# Tuning a nanobody against a KTSC domain

The target is a small KTSC domain-containing protein, or possibly one domain of it, and the binder is a 125-residue nanobody.

Target sequence: MQRQIVESTSIKSIGYDQEEEVLEVEFQSGGVYQYIGVPRDVYGGLLAARSKGRYFGEFVRLSYPYEKIR

Starting nanobody: EVQLVESGGGLVEAGGSLRLSCVASGLTLSNSALAWFRQVPGQEREFVSHIGARRGRTYYADSVKGRFTISRDNAKNAMYLQMNELKPDDTAVYYCAAREYGAPSSGPGPGYTFWGQGTQVTVSS

Predicted structure:
């Protein structure tokens, strides 16, 4: 999945597959995770957030099933 | 009114198989992301499997990979969970869940809007 680099102390890059509704997050620590069933508006909110790490923790981390892919 | 109705649960010996069904009314499953969750009393619901709305990409919890298969039958407006090589640890109430493709989030929490009432699966040793 193509990812865009973002400005964040915890998140390195973010990608989104709109057809499958999968959010892919690469962390500065090196892990890459796919979050499943993430609505497009949640992805948009993550991109727009001033603190992407805080947004992720509040709206994504415990809300969607996920798979670690690296 | 949207309703999801699970069926196919029951008592089975370890190593056996069951096929769960989820039939929808008021919602077209062919345009929905679909999932199965399970819950043991006193524990939080556990993700089991997901099938995507558009390309139908499937995902499975590690504990069920290779044993369970999620599928969809658009003509019957139904989804299924084929459960093989069942273990006592698979004992739970199984719920089907759905979210229409493109629907906005409803806030923090699970990303699925509609849930069934559950069907009991009991695996004896």
């Amino acid at each position: 999945m193509q990812r865009q680099i973002v400005e964040s102390t915890s998140i390195k890059s973010i990608g989104y597959d709109q057809e499958e509704e999968v959010l892919e997050v690469e962390f500065q620590s090196g892990g890459v995770y796919q979050y499943i069933g993430v609505p497009r508006d949640v992805y948009g909110g993550l991109l727009a957030a001033r603190s992407k790490g805080r947004y992720f923790g509040e709206f994504v981390r415990l809300s969607y099933p996920y798979e670690k892919i690296r | 009114e949207v309703q999801l109705v699970e069926s196919g649960g029951g008592l089975v010996e370890a190593g056996g198989s069951l096929r769960l069904s989820c039939v929808a009314s008021g919602l077209t499953l062919s345009n929905s992301a679909l999932a199965w969750f399970r819950q043991v009393p006193g524990q939080e619901r556990e993700f089991v499997s997901h099938i995507g709305a558009r390309r139908g990409r499937t995902y499975y919890a590690d504990s069920v990979k290779g044993r369970f298969t999620i599928s969809r039958d658009n003509a019957k407006n139904a989804m299924y969970l084929q459960m093989n090589e069942l273990k006592p640890d698979d004992t739970a109430v199984y719920y089907c869940a759905a979210r229409e493709y493109g629907a906005p989030s409803s806030g923090p929490g699970p990303g699925y809007t509609f849930w069934g009432q559950g069907t009991q699966v009991t695996v004896s040793s």

The site spans an acidic stretch from Asp17 to Glu21, strand residues such as Val22, Gln34 and Ile36, a patch around Pro39 and Asp41, and the run from Leu62 to Glu67. The nanobody meets it mainly with its CDR2 and CDR3 loops. Numbering is sequential along each chain and follows no antibody scheme.

All structures and binding effects here are computed, not measured. Each candidate adds mutations to the reference, the best design so far, which begins as the starting nanobody.

## P104K/P110W

A quick check on P104K/P110W: gain, loss or wash? A predicted gain. In CDR3, Pro110 only grazes the target's Ser63, whereas Trp110 lays its broad ring against target Tyr64 and Pro65. Lys104 rests against the target's oppositely charged Asp41, which the proline hardly reached. Either change could help, and this candidate becomes the reference.

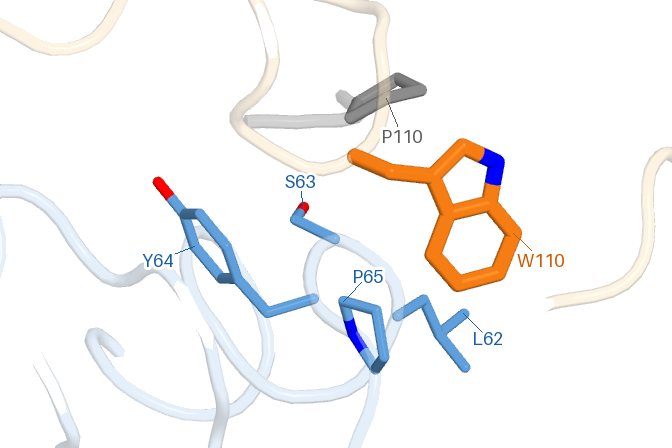
P110W beside target Leu62 to Pro65, with the old side chain gray, the new one orange and target residues blue. The close-ups each come from a single predicted structure, whose polar contacts are dashed; the text goes by what most predictions agree on, which may be fewer bonds.

## Y59R/S105A/Y112P

Does Y59R/S105A/Y112P hold the target more firmly than the reference does? No, far less firmly, by prediction. In CDR2, Arg59 forms a salt bridge with target Glu67 but loses the tyrosine's contact with Val22, and the binder's Arg57 lets go of target Glu20 and Gln34. In CDR3, Ala105 lacks serine's side-chain hydrogen bond to target Asp41, and Pro112 replaces a marginal contact with no lasting one. The reference stays.

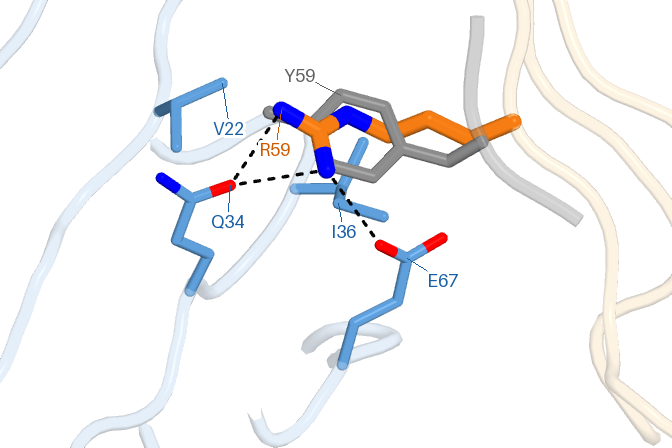
Y59R with target Val22, Gln34, Ile36 and Glu67.

## R55G/S105A/W110P

Suppose R55G/S105A/W110P were present: would the nanobody be a poorer binder? Yes, the prediction is poorer. Gly55 in CDR2 keeps a backbone hydrogen bond to target Glu20 but cannot replace arginine's salt bridges to Asp17 and Glu19. Pro110 gives up target Tyr64 and Pro65, while Ala105 holds target Asp41 by backbone alone. The losses can't be separated, and none of these mutations is kept.

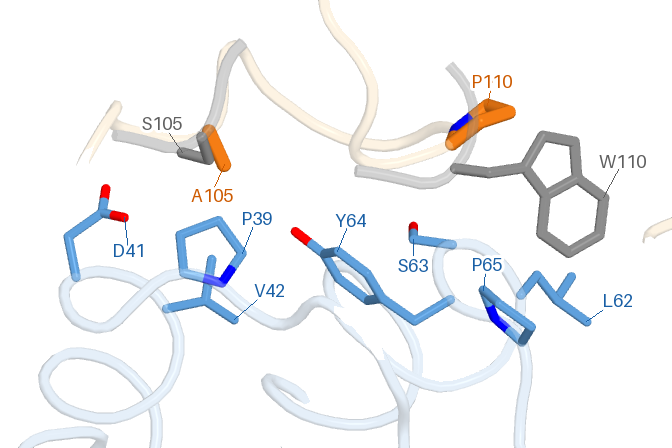
S105A and W110P near target Pro39, Asp41, Tyr64 and Pro65.

## G52D/S105K

Does G52D/S105K hurt binding? Yes, the modelled loss is large. Where CDR2's Gly52 hardly touched the target, Asp52 presses a negative charge against its Glu20, a likely source of repulsion. The binder's Arg57 loses that glutamate too. Lys105 reaches target Val42 but gives up the side-chain hydrogen bond to Asp41. The reference is unchanged.

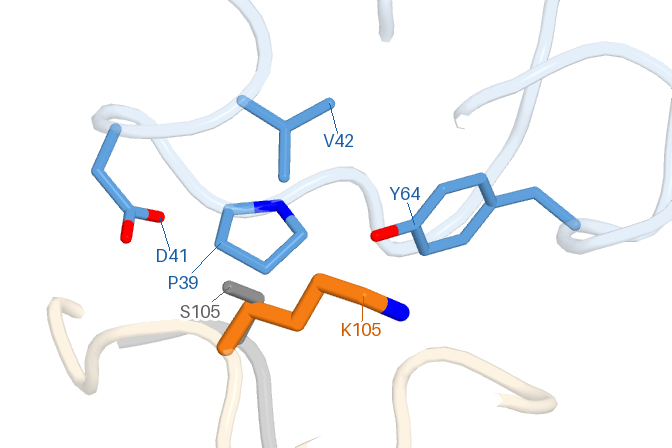
S105K with target Pro39, Asp41, Val42 and Tyr64.

## Y59V/R99Y

Briefly, what does Y59V/R99Y do to binding? It is predicted to impair it severely. Val59 is too short to reproduce tyrosine's spread across target Val22, Gln34, Ile36 and Glu67. In CDR3, neutral Tyr99 abandons arginine's salt bridge to target Glu21 and lies against Pro65. The whole pose shifts, and framework Lys65 loses its salt bridge to target Glu67. Both mutations are dropped.

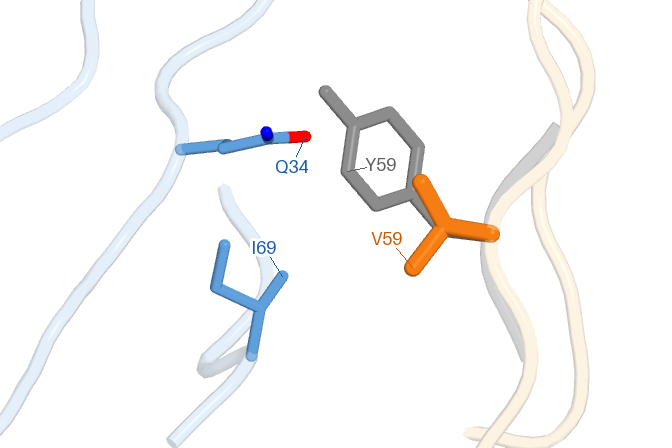
Y59V near target Gln34 and Ile69, with the old binder laid onto the new pose.

## A33L/G102R/G109R

If the reference acquires A33L/G102R/G109R, which way does binding move? Upward, the model suggests. Leu33 in CDR1 settles against target Glu21, which alanine only brushed. In CDR3, Arg102 retains glycine's backbone hydrogen bond to that glutamate, and Arg109 bonds to the backbone of target Leu62, where glycine had no steady partner. The binder's Pro108 and Trp110 also gain backbone hydrogen bonds to target Ser63.

Extra positive charge plausibly suits this acidic surface, though no mutation can be credited alone. This candidate is the new reference.

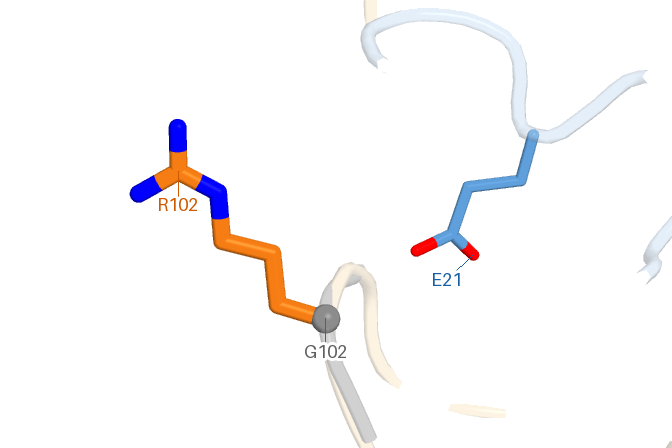
G102R beside target Glu21.

## S105A/G107S

Is S105A/G107S a gain, a loss or a wash? A computed wash. Ala105 loses the side-chain hydrogen bond to target Asp41 but keeps the backbone bond and the contact with Pro39. Position 107 in CDR3 has no stable contact either way. The hydroxyl of Ser105 therefore looks dispensable, though the reference stays as it is.

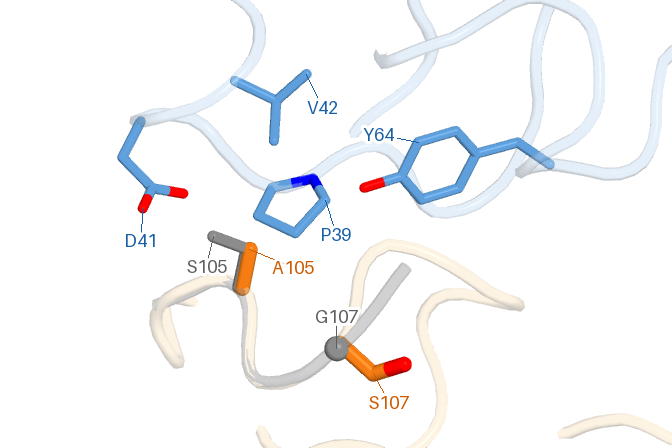
S105A and G107S with target Pro39, Asp41, Val42 and Tyr64.

## L33N/R102S

Would L33N/R102S leave the target more firmly bound? No, the predicted grip is much weaker. Asn33 trades leucine's packing against target Glu21 for a hydrogen bond, while Ser102 keeps the backbone bond to the same residue. The contacts alone don't explain so large a drop, but losing a nonpolar side chain and a positive charge might. Leu33 and Arg102 remain.

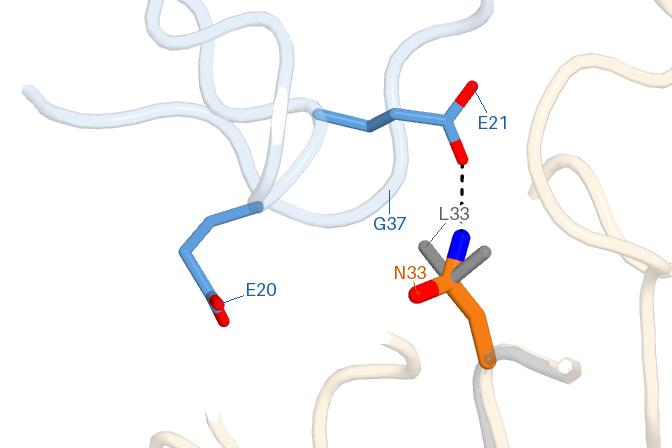
L33N with target Glu20, Glu21 and Gly37.

## R54S/R109G/W110P

With R54S/R109G/W110P in place, would the nanobody bind more poorly? Yes, far more poorly in the model. Pro110 loses the tryptophan's contact with target Tyr64 and Pro65 and, lacking an amide hydrogen, cannot donate a backbone hydrogen bond. Gly109 bonds to target Ser63 in place of Leu62. Ser54 in CDR2 still touches target Glu19, but removing both arginines probably weakens attraction to the acidic site. The reference stands.

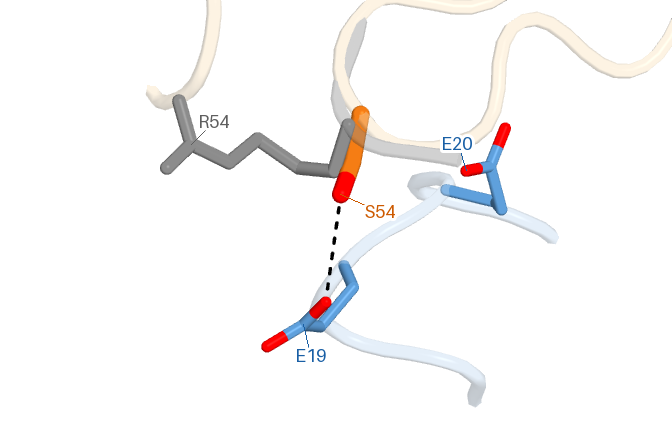
R54S beside target Glu19 and Glu20.

## H50Y/R57Q/Y59L

Is H50Y/R57Q/Y59L harmful to binding? Yes, it is predicted to be very harmful. Of these CDR2 changes, Tyr50 preserves histidine's contact with target Ile36. Gln57, however, loses arginine's hydrogen bonds to target Glu20 and Gln34. Leu59 cannot hydrogen-bond to Gln34 through its side chain, and it leaves target Val22 and Ile36 for Pro65 and Tyr66. The candidate is set aside.

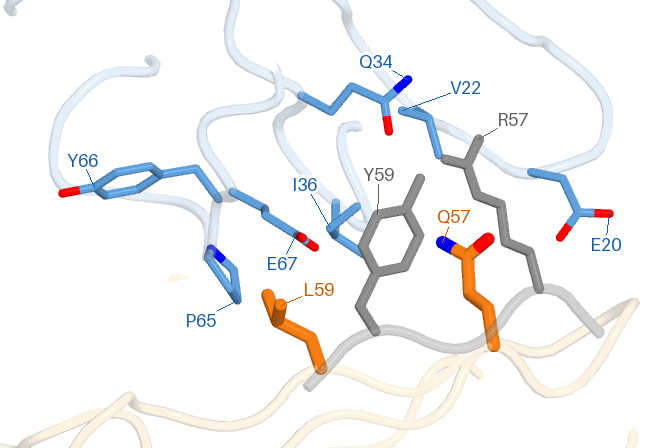
Y59L and R57Q with target Glu20, Val22, Gln34, Ile36 and Pro65 to Glu67.

## R55F/R57Y/G111V

In short, how does R55F/R57Y/G111V affect binding? It fares far worse in prediction, and the nanobody cannot be placed reliably, so its new contacts are unknown. In the reference, Arg55 pairs with target Asp17 and Glu19, and Arg57 holds Glu20 and Gln34. Aromatic rings cannot supply their charge, and valine may crowd the CDR3 spot where Gly111 skims the target. Nothing carries forward.

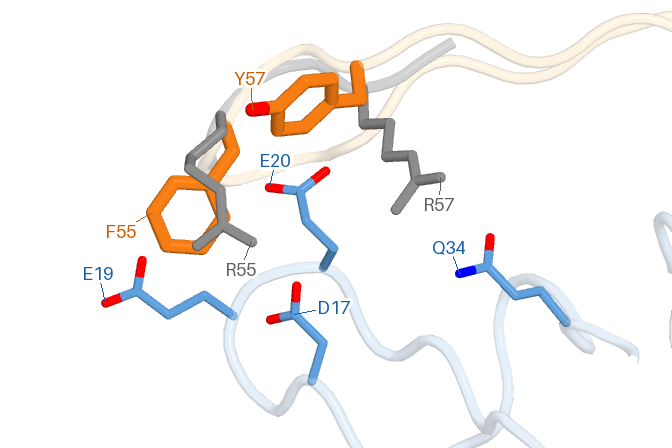
R55F and R57Y near target Asp17, Glu19, Glu20 and Gln34, with the variant laid onto the earlier design's pose.

## Y59P/R99E

Where would binding go if the reference took on Y59P/R99E? Sharply downward, by prediction, with no trustworthy pose to inspect. Proline removes the ring that covers target Val22 and Ile36 and may distort the binder's strand. Glu99 would put a negative charge where arginine pairs with target Glu21. Either could be enough, and the reference is retained.

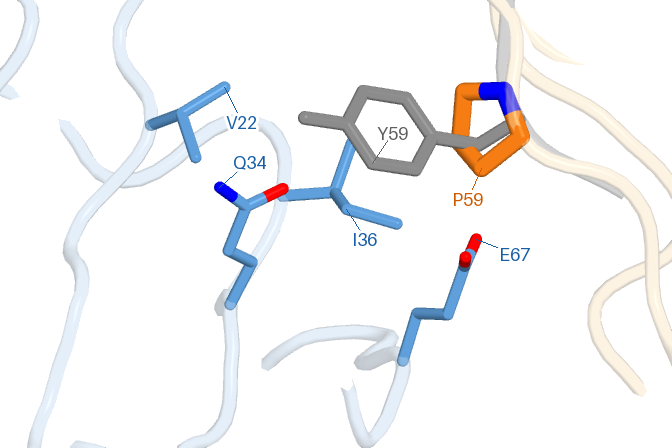
Y59P near target Val22, Gln34, Ile36 and Glu67, with the variant laid onto the earlier design's pose.

## P108H/R109Y

Gain, loss or wash for P108H/R109Y? The model calls it a wash. Neither new CDR3 residue keeps a steady contact, so the hydrogen bonds from Pro108 to target Ser63 and from Arg109 to target Leu62 disappear. Trp110 also loses its backbone bond to that serine. This network seems less important than it looks, but the reference stays.

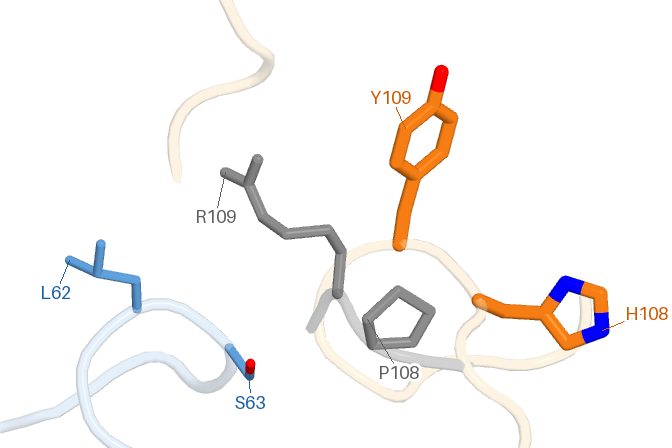
R109Y and P108H beside target Leu62 and Ser63.

## A53V/K104R/G111S

Does A53V/K104R/G111S tighten the hold on the target? No, it is expected to loosen it greatly. Val53 in CDR2 gains a backbone hydrogen bond to target Glu20, and Ser111 bonds to the backbone of target Ser63 and touches Tyr64. Arg104, like the lysine in this reference, hardly reaches the target. Meanwhile the binder's Arg57 loses Glu20 and its Pro108 loses Ser63, so the larger side chains may be displacing their neighbors. The mutations are discarded.

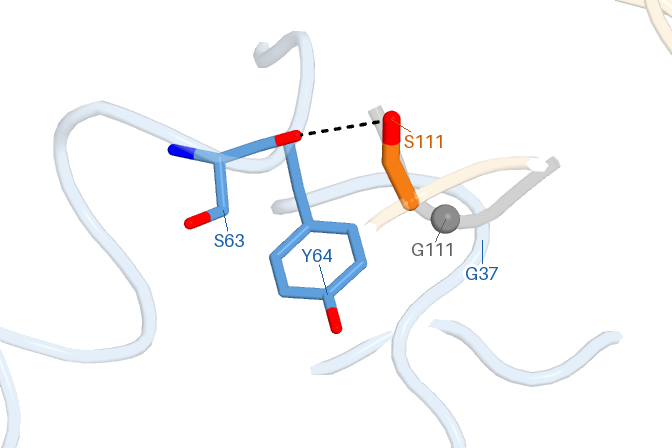
G111S with target Gly37, Ser63 and Tyr64.

## R57K/Y101L

Suppose the nanobody carried R57K/Y101L: would it be a poorer binder? Yes, according to the model. Lys57 keeps the charge yet loses target Glu20 and only brushes Gln34, hinting that arginine's shape and hydrogen bonding matter too. In CDR3, Leu101 still touches target Glu21 but loses tyrosine's contact with Glu19 and its bond to the Gln18 backbone. A new salt bridge from the binder's Arg102 to Glu19 doesn't compensate, and the reference holds.

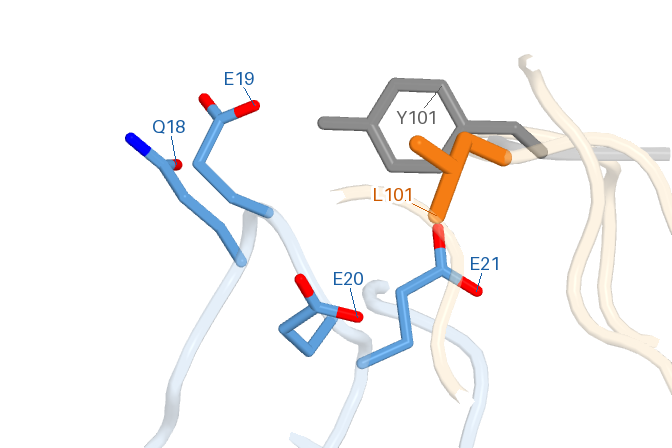
Y101L beside target Gln18 to Glu21.

## G52D/R99P

Does binding suffer with G52D/R99P? Yes, heavily in prediction, and no dependable pose emerges. Asp52 would again bring a negative charge near target Glu20. Pro99 removes the side chain that pairs with target Glu21, bonds to the Gly37 backbone and rests against Pro39. Neither mutation is adopted.

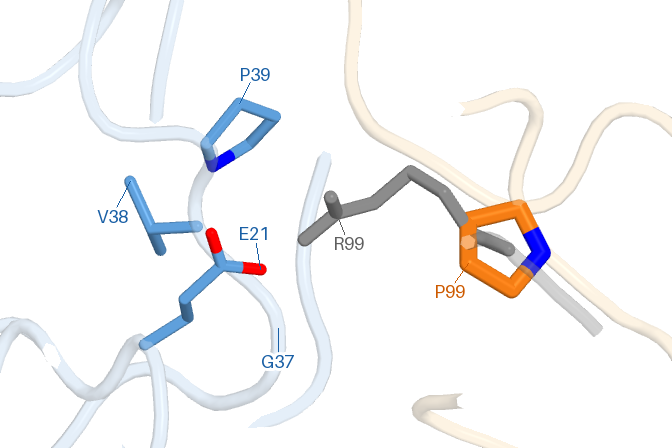
R99P near target Glu21 and Gly37 to Pro39, with the variant laid onto the earlier design's pose.

## R54G/Y101H

Briefly, what does R54G/Y101H mean for binding? A predicted impairment. Gly54 gives up most of arginine's contact with target Glu19, along with its charge. His101 still lies against target Glu19 and Glu21, but exchanges the hydrogen bond to the Gln18 backbone for one to Glu21. Either change may be responsible, and the reference stays.

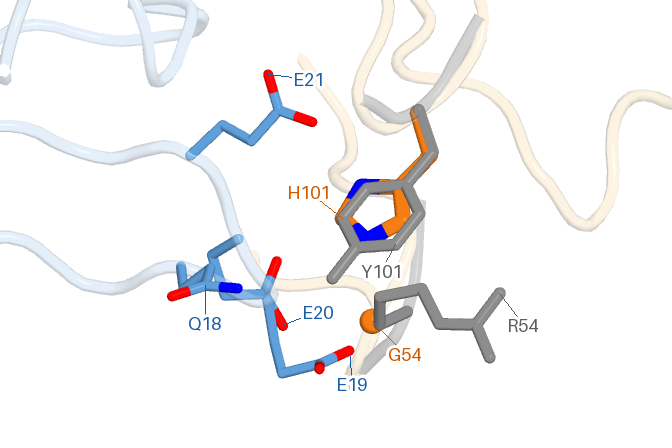
Y101H and R54G beside target Gln18 to Glu21.

## H50Y/R57G

If the reference picks up H50Y/R57G, which way does binding head? Steeply downward, the model says. Tyr50 keeps target Ile36, adds Gly37 and bonds to the Glu20 backbone. Gly57 retains only a backbone bond to target Glu20. The binder's Tyr59 also loses target Gln34 and Glu67, and its Tyr101 loses Glu21. Arginine's absence may unsettle these contacts, though the bulkier Tyr50 could contribute. The candidate is not kept.

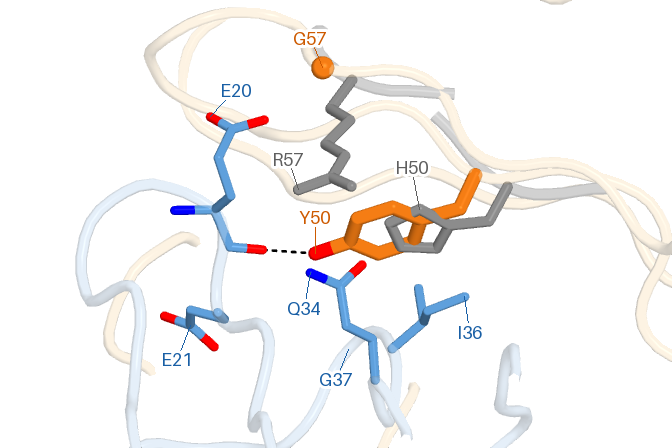
H50Y and R57G with target Glu20, Glu21, Gln34, Ile36 and Gly37.

## The best design

The best design carries A33L/G102R/P104K/G109R/P110W. It is predicted to bind far better than the starting nanobody, and its interface is modelled with confidence.

Final sequence: EVQLVESGGGLVEAGGSLRLSCVASGLTLSNSLLAWFRQVPGQEREFVSHIGARRGRTYYADSVKGRFTISRDNAKNAMYLQMNELKPDDTAVYYCAAREYRAKSSGPRWGYTFWGQGTQVTVSS

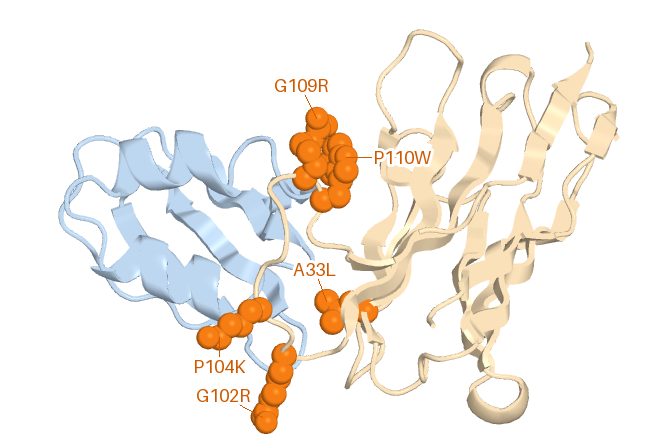
The whole final complex, with the target pale blue, the binder pale orange and side chains that differ from the start as orange spheres.

## What this target wants

Because the mutations came in groups, each position's role is an inference. The predictions favor positive charge around the target's Asp17 to Glu21: the binder's Arg55 and Arg99 make salt bridges there, supported by Arg54, Arg57 and Arg102. Every candidate that replaces Arg57 fares worse in the model, even the one with lysine.

They also favor large side chains that cover surface. The binder's Tyr59 spans target Val22, Ile36 and Glu67 while bonding to Gln34, Tyr101 lies along the acidic stretch, Leu33 rests against target Glu21, and Trp110 covers target Tyr64 and Pro65. In the framework, Phe47 and Lys65 add packing and a salt bridge, though neither is varied.

Binder positions 105, 107, 108 and 109 appear more forgiving. The predictions argue against acidic residues at 52 or 99, proline at 59, 99 or 110, and trading established packing or charge for a new hydrogen bond.